User: The target is a flavodoxin-like domain-containing protein from Levilactobacillus.

Target sequence: MGQAVVLYLSNTGHTQGVAEKIAATTGAKLMAIKPQQAYTAADLNWQDNDSRSYHEMHGGRVRPAIEPVDGAAISQATTVYLGFPLWWATAPRPIDTLLDSVDLSGKTVLPFCTSGSSAIDEAVRQLRVDYPAVNWQDGQRFTSNVTAEEIQDWSSKA

Starting binder sequence: MELKFDDFTATYDEETKEIKIKAKKPEDNEKKAKKKEKALNKYAKKNKSEEEVKDLIKGLMSQEE

A model of the two together, with the target as the first chain:
């Protein structure tokens, strides 16, 4: 009796929109990853080397705090869709905070991302190195134009 | 140096200090490629190292949120 969840980080709604379509298509339970300190527009300014996002992605082992997630739902799931925007071709640090706080070992995890142009490949490579007990699938970059058919095709190949 | 993305390829020539952005499907994306190229070269004029240029390209090409 396999269950599925969609865990996602979204700051301005782009990743949330994709995550909502995945949940609707697959029947998975949708759960937001919420940083305890929300990212402001200034924090998201990739062009500013003093921005919070720049420092988090160029610092050492940075783990921004997140609000608690529904651990029971995650524990019961056999499939996890994990969504995030790409920051400098990798996953934002709150994704690492989530992954440190829950046990996804043995579960099938389908990462997905939104980005201007970057593919998910480098992010997934890094996740496989950092969290090797997780059964990472290859993942997929989506845009807001993603269709239910594309989601079904991607999810069924896992 | 060369970096590949879904819709574009970015190259950086260390002798000329110029970034080039080429669309993989020019018929769909050539205007976007030229806009990205112009923006990146504007920032690269601040005497950035090759590593800093690589980081700048990754930042621009990733950012949507």
């Amino acid at each position: 009796m396999g269950q599925a969840v969609v865990l996602y980080l979204s700051n301005t709604g782009h990743t949330q929109g994709v995550a909502e379509k995945i949940a609707a298509t697959t029947g998975a339970k949708l759960m937001a990853i919420k940083p305890q300190q929300a990212y402001t527009a200034a924090d998201l300014n990739w062009q500013d080397n003093d921005s919070r996002s720049y420092h988090e992605m160029h610092g050492g082992r940075v783990r921004p705090a997140i609000e608690p997630v529904d651990g029971a739902a995650i524990s019961q799931a056999t499939t996890v869709y994990l969504g995030f925007p790409l920051w400098w071709a990798t996953a934002p640090r709150p994704i690492d905070t989530l992954l440190d706080s829950v046990d996804l070992s043995g579960k099938t995890v389908l990462p997905f991302c939104t980005s201007g142009s970057s593919a998910i490949d480098e992010a997934v490579r890094q996740l496989r190195v950092d969290y090797p007990a997780v059964n990472w699938q290859d993942g997929q970059r989506f845009t807001s134009n993603v269709t239910a058919e594309e989601i079904q095709d991607w999810s069924s190949k896992a | 140096m060369e970096l590949k993305f879904d819709d574009f390829t970015a190259t950086y020539d260390e002798e000329t200090k110029e970034i080039k952005i080429k669309a993989k499907k020019p018929e769909d994306n050539e205007k976007k490629a030229k806009k990205k190229e112009k923006a990146l070269n504007k920032y690269a004029k601040k005497n950035k190292s090759e590593e800093e240029v690589k980081d700048l390209i990754k930042g621009l090409m990733s950012q949507e949120e």

Advisor: All structures and effects on binding here are a model's predictions, presumably reasonable but not measured.

User: Does proline in place of the binder's Leu60 hurt binding?

Advisor: Yes, predicted binding suffers badly. Leu60, in the second helix, rests against the target's Trp46, and with proline no reliable complex emerges. Proline cannot donate a backbone hydrogen bond, so it probably disrupts the helix. The starting design remains the baseline.

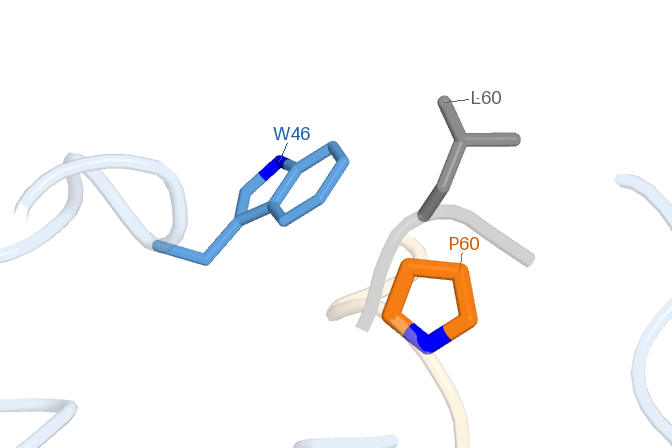
Proline in place of Leu60 near Trp46, with old side chains gray, new ones orange and target residues blue. Dashes in these pictures mark polar contacts in a single prediction; a bond that most other predictions lack is treated as absent in the text.

User: Where does a design with isoleucine in place of Lys58 and alanine in place of Gly59 land?

Advisor: Above the baseline in the predictions, so both substitutions carry forward. In that same helix, Ile58 keeps lysine's contacts with the target's Trp88 and Ala89 but gives up a salt bridge to Glu122. Ala59 settles against the target's Trp46 and Trp88, which glycine only grazes. Better nonpolar packing may explain the gain, though neither substitution can be credited alone.

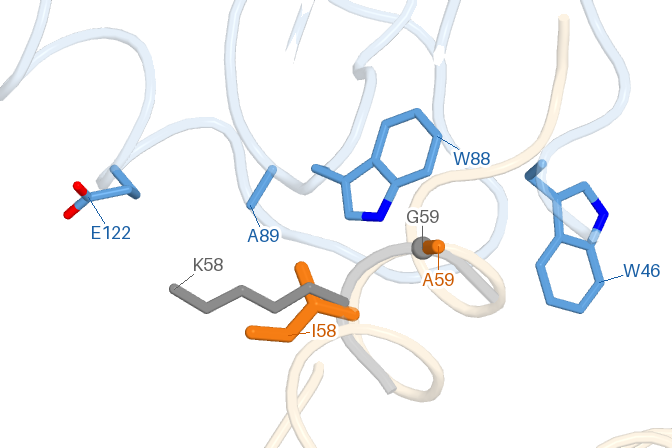
Isoleucine in place of Lys58 and alanine in place of Gly59, with target Trp46, Trp88, Ala89 and Glu122.

User: Weaker or stronger: glycine in place of Asp6, with tyrosine in place of Phe8?

Advisor: Much weaker, as modelled. Asp6, in a loop, shares a backbone hydrogen bond with the target's Ser117, touches Ala119 and forms a salt bridge with Arg141. Glycine loses nearly all of this, while Tyr8, in the second strand, still meets Ser117. A barer, more flexible loop is the likelier cause.

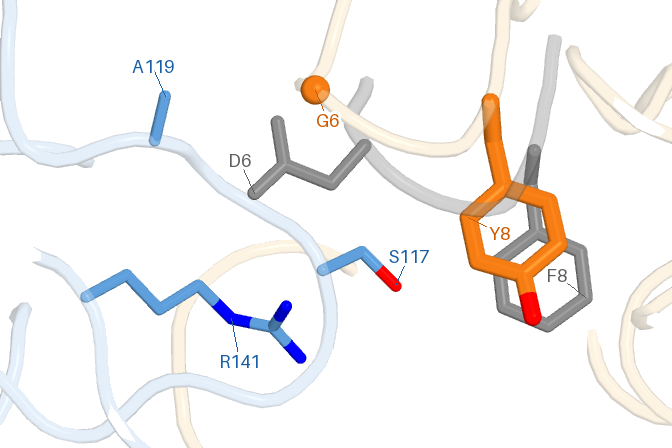
Glycine in place of Asp6 and tyrosine in place of Phe8, with target Ser117, Ala119 and Arg141.

User: How would methionine in place of Phe5 and glutamate in place of Asp6 change engagement?

Advisor: They weaken predicted engagement. Met5 keeps the loop's contacts with the target's Ser117 and Ser118. Glu6 still touches Arg141, but without the salt bridge, and the binder's Ser62 and Gln63 lose backbone hydrogen bonds to the target. Either substitution could be responsible.

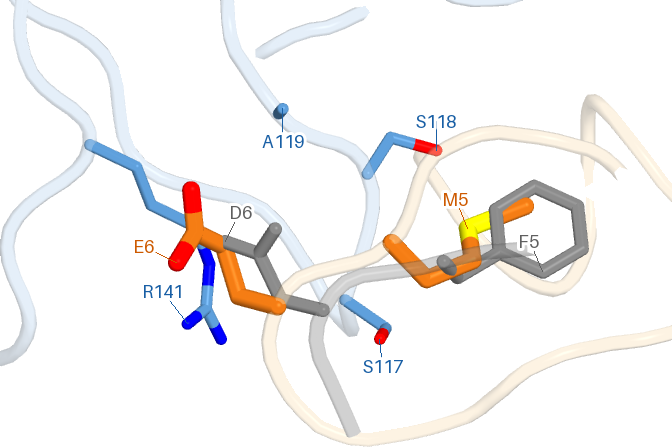
Methionine in place of Phe5 and glutamate in place of Asp6, with target Ser117, Ser118, Ala119 and Arg141.

User: Is glutamate in place of Ala59 harmful?

Advisor: Yes, severely: the model finds no dependable binding position. Alanine's methyl group sits against the target's Trp46 and Trp88, where a long, charged side chain probably cannot fit.

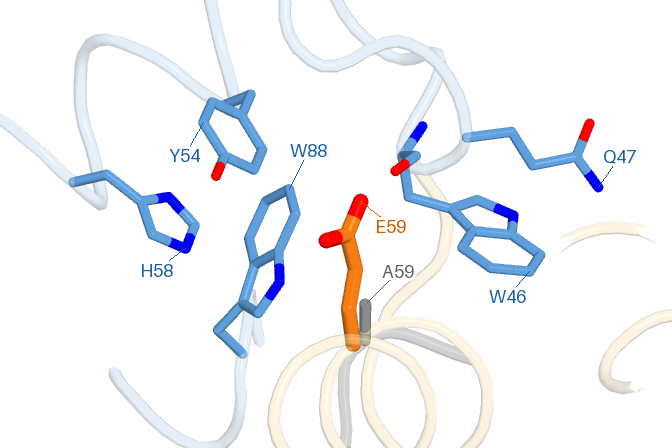
Glutamate in place of Ala59, laid onto the earlier pose near target Trp46 and Trp88.

User: Where do histidine in place of Phe5 and glutamate in place of Asp55 leave the design?

Advisor: Far below the baseline, with no convincing predicted complex. Asp55, in the second helix, hydrogen-bonds to the target's His58 and Trp88, and Phe5 lies against Ser117 and Ser118. A longer acid may misplace those bonds, or a more polar ring may pack poorly.

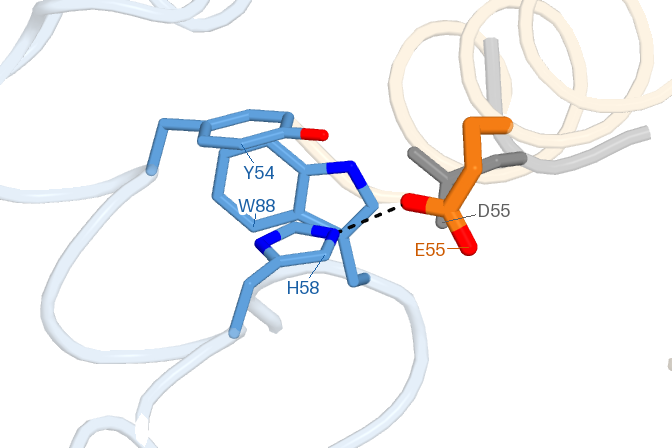
Glutamate in place of Asp55, with target Tyr54, His58 and Trp88.

User: Weaker or stronger with leucine in place of Asp55 and asparagine in place of Met61?

Advisor: Predicted weaker. Leu55 touches the target's Tyr54, His58 and Trp88 but cannot make aspartate's side-chain hydrogen bonds. Asn61, further along the helix, keeps methionine's backbone bonds and adds a side-chain bond to the target's Ser117. The new contacts apparently fail to offset the losses.

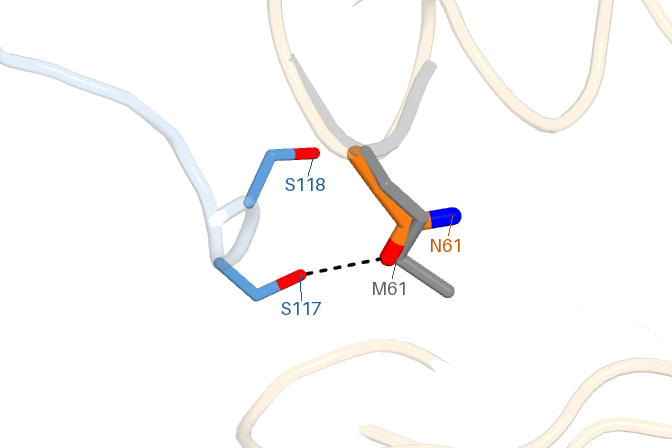
Asparagine in place of Met61, with target Ser117 and Ser118.

User: Do aspartate in place of Glu64 and leucine in place of Glu65 hurt?

Advisor: No, they are essentially neutral in the model, and the baseline stays. In the binder's tail, Asp64 gains a hydrogen bond to the target's His14 and leaves Thr114. Leu65 loses glutamate's whole network, including bonds to the target's Ser10, Thr12 and Thr15. The contacts don't explain why this costs so little.

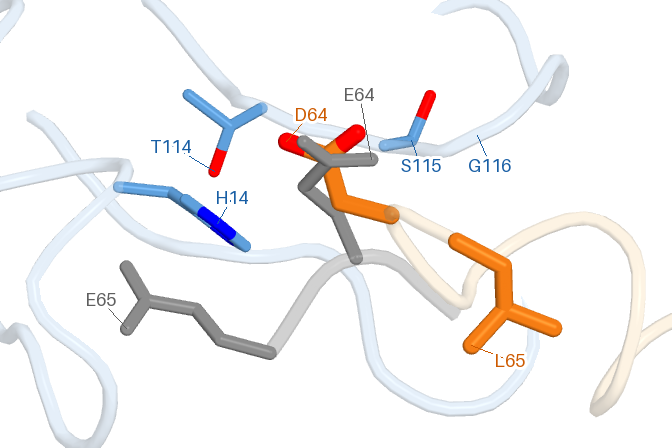
Aspartate in place of Glu64 and leucine in place of Glu65, the old binder overlaid on the new pose, with target His14, Thr114 and Ser115.

User: How would phenylalanine in place of Leu56 change engagement?

Advisor: It strengthens predicted engagement and joins the baseline. From the second helix, leucine reaches only the target's Trp46, whereas phenylalanine also covers Gln47, which the binder's Tyr43 now leaves. A broad aromatic ring plausibly suits the tryptophan and its neighbor better.

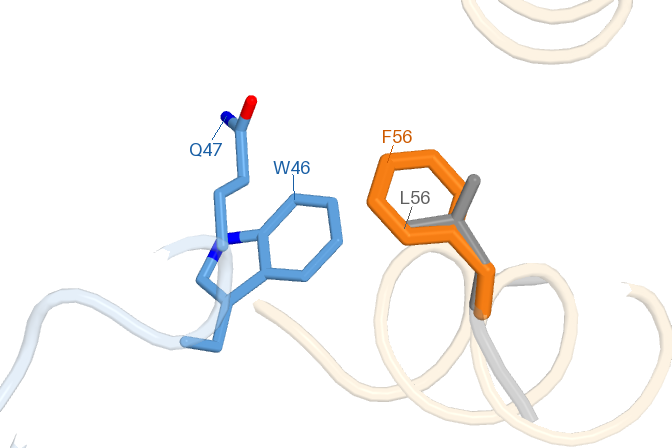
Phenylalanine in place of Leu56, with target Trp46 and Gln47.

User: Where does isoleucine in place of Ala59 land?

Advisor: Far below the baseline, without a trustworthy predicted pose. Isoleucine is nonpolar yet fares as poorly as glutamate, which suggests that space beside the target's Trp46 and Trp88 is the limit.

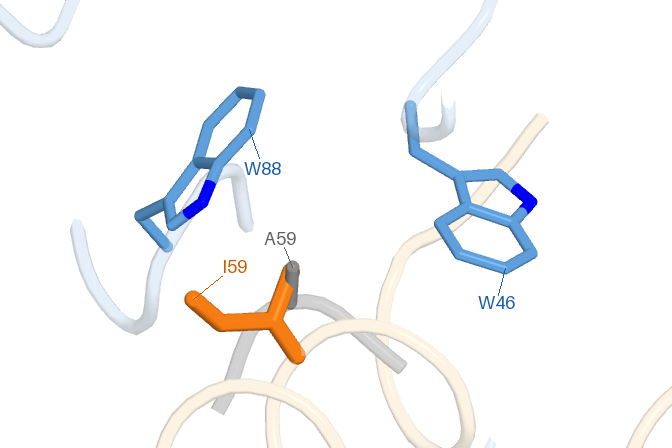
Isoleucine in place of Ala59, with target Trp46 and Trp88.

User: Weaker or stronger: glutamate in place of Met61, with arginine in place of Glu65?

Advisor: Weaker, by prediction. Glu61 keeps its backbone bonds and adds a side-chain bond to the target's Ser117, but the binder's Asp7 and Phe8 lose hold of that serine. Arg65 leaves glutamate's site and approaches the target's Arg141, where like charges may repel. Their separate effects are unknown.

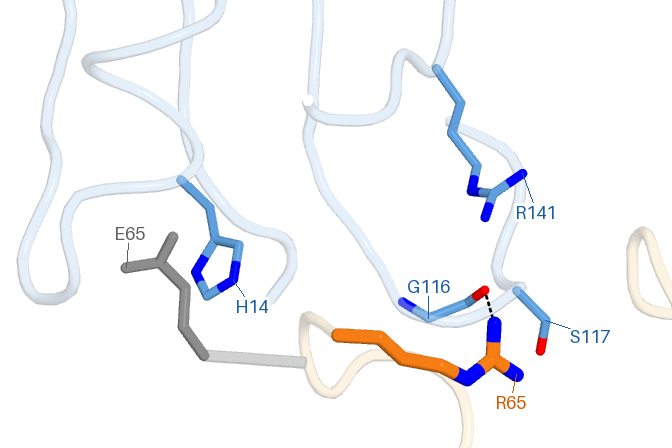
Arginine in place of Glu65, the old binder overlaid on the new pose, with target His14, Gly116 and Arg141.

User: Does leucine in place of Asp6 hurt binding?

Advisor: No, it is predicted to help, and the baseline takes it on. The salt bridge to the target's Arg141 goes, but leucine keeps the backbone bond to Ser117 and lies across Ser117, Ser118, Ala119 and Arg141. Covering this patch seems to matter more than pairing charges.

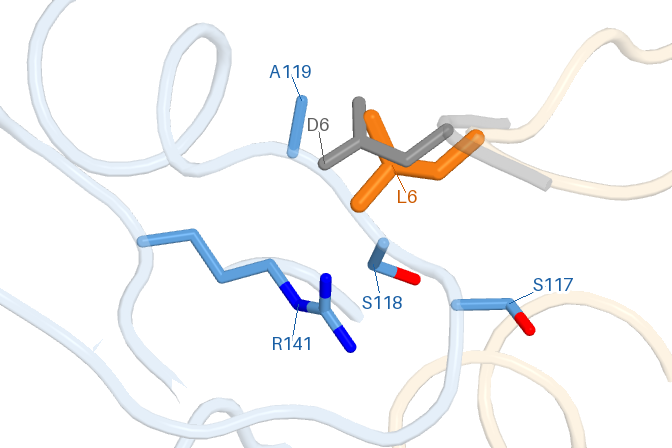
Leucine in place of Asp6, with target Ser117, Ser118, Ala119 and Arg141.

User: How would leucine in place of Tyr43 change engagement?

Advisor: Predicted engagement is about unchanged, so tyrosine stays. Tyr43, in the first helix, has no lasting target contact in this baseline. Leucine reaches the target's Trp46 and Gln47, but the binder's Phe56 loses both, apparently an even trade.

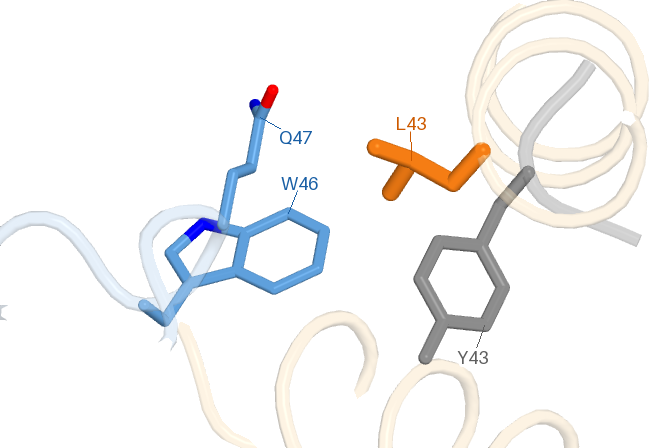
Leucine in place of Tyr43, with target Trp46 and Gln47.

User: Where does aspartate in place of Phe5 land?

Advisor: Below the baseline, as computed. Aspartate still touches the target's Ser117 and even hydrogen-bonds to it, but the binder's Leu6 no longer packs against Ser117 and Ser118. The phenyl ring may help hold the loop in position.

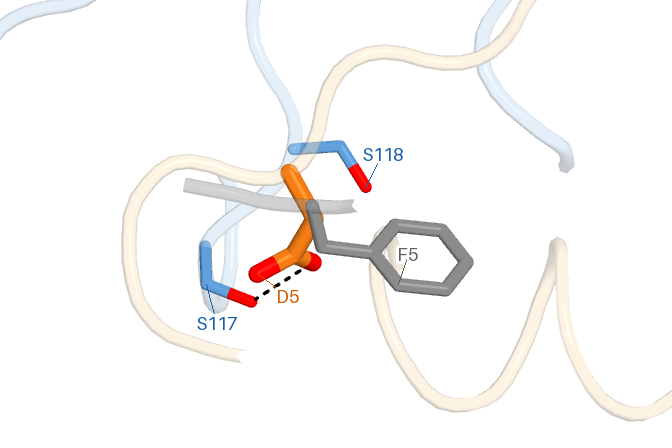
Aspartate in place of Phe5, with target Ser117 and Ser118.

User: Weaker or stronger with asparagine in place of Asp55 and serine in place of Glu65?

Advisor: Predicted far weaker, with no settled pose. Asp55's bonds to the target's His58 and Trp88 are at stake, as is Glu65's network around Thr12. Since an earlier design tolerates losing that network, position 55 is the stronger suspect, though unproven.

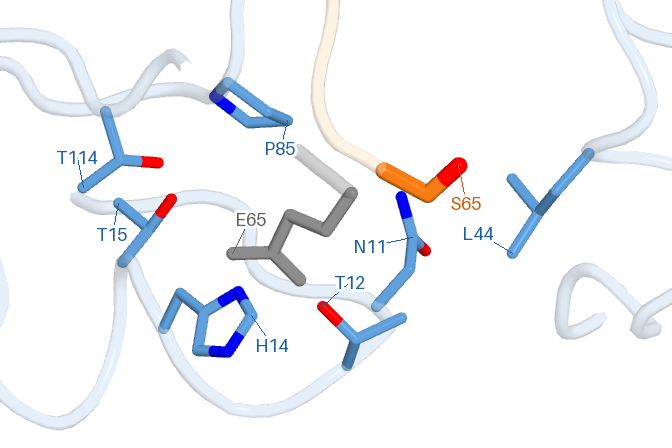
Serine in place of Glu65, with target Asn11, Thr12, His14 and Thr15.

User: Do alanine in place of Leu60 and aspartate in place of Ser62 hurt?

Advisor: No, together they improve predicted binding and enter the baseline. Ala60 still touches the target's Trp46. At the second helix's end, Asp62 keeps serine's contacts, adds packing against the target's Trp87 and Trp88, and hydrogen-bonds to Trp88's backbone. A carboxylate suits a loop offering backbone NH groups, though alanine may contribute too.

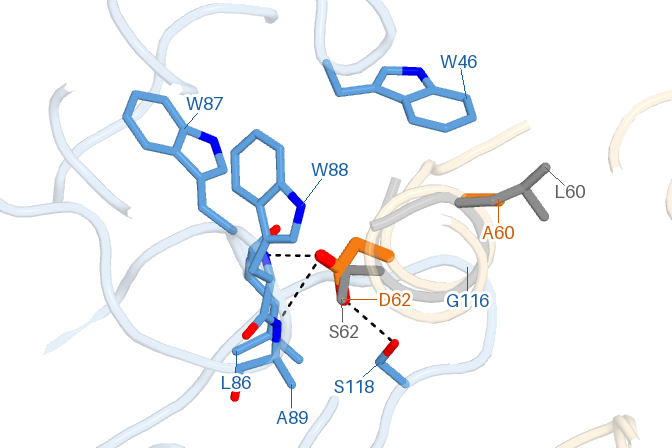
Alanine in place of Leu60 and aspartate in place of Ser62, with target Trp46, Trp87, Trp88 and Ala89.

User: How would valine in place of Ile21 and leucine in place of Tyr43 change engagement?

Advisor: Hardly at all in the model, so neither is kept. Position 21, in the third strand, stays off the interface. Leu43 gains the target's Trp46 and Gln47, while the binder's Asp55 loses its hydrogen bond to Trp88.

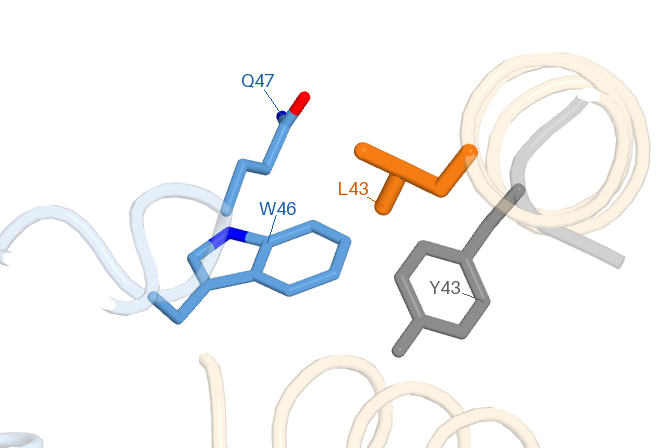
Leucine in place of Tyr43, from the paired substitution, with target Trp46 and Gln47.

User: Where does leucine in place of Tyr43 land alone on this baseline?

Advisor: On par, by prediction, and tyrosine remains. Leucine again meets the target's Trp46 and Gln47, and the binder's Asp55 again loses that bond, so gain and loss may cancel. The valine apparently makes little difference.

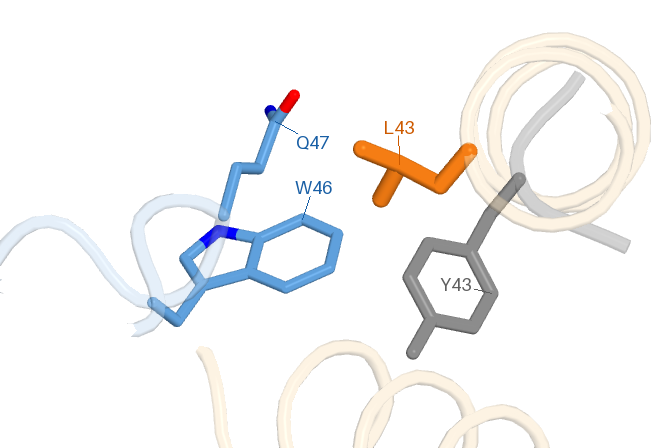
Leucine alone in place of Tyr43, with target Trp46 and Gln47.

User: Which design is best overall, and what does this target want?

Advisor: The best carries Leu6, Phe56, Ile58, Ala59, Ala60 and Asp62. It has a confidently modelled interface and is predicted to bind far better than the start.

Final binder sequence: MELKFLDFTATYDEETKEIKIKAKKPEDNEKKAKKKEKALNKYAKKNKSEEEVKDFIIAAMDQEE

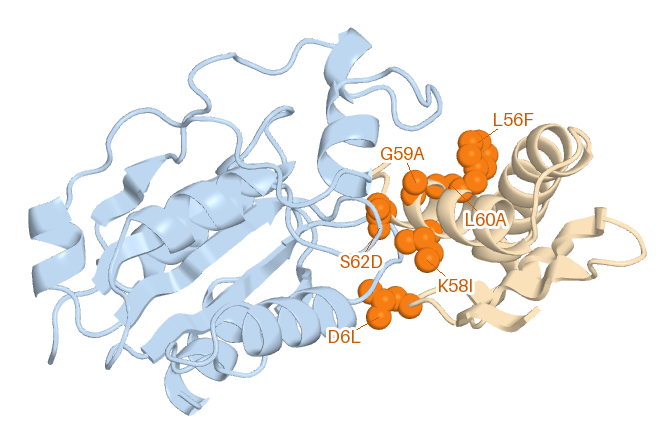
The final complex, with the target pale blue, the binder pale orange and substituted side chains as orange spheres.

The predictions favor a nonpolar helix face against the target's Trp46 and Trp88: an aromatic ring at binder position 56 and, supported only in paired substitutions, isoleucine at 58 and alanine at 59 and 60. Polar anchors flank that face, with Asp55 bonding to the target's His58 and Trp88, and Asp62 to the backbone of Trp88 and Ala89. Binder positions 61 to 63 also make backbone bonds along the target's Gly116 to Ser118. In the binder's early loop, the predictions favor Phe5 and Leu6 covering the target's Ser117, with leucine extending to Arg141.

Positions 21 and 43 appear tolerant, and the tail accepts some change. The predictions argue against bulk at 59, proline at 60 and aspartate at 5. Less certainly, because other substitutions accompany them, they disfavor replacing Asp55 or Met61, glycine or glutamate at 6, and arginine at 65.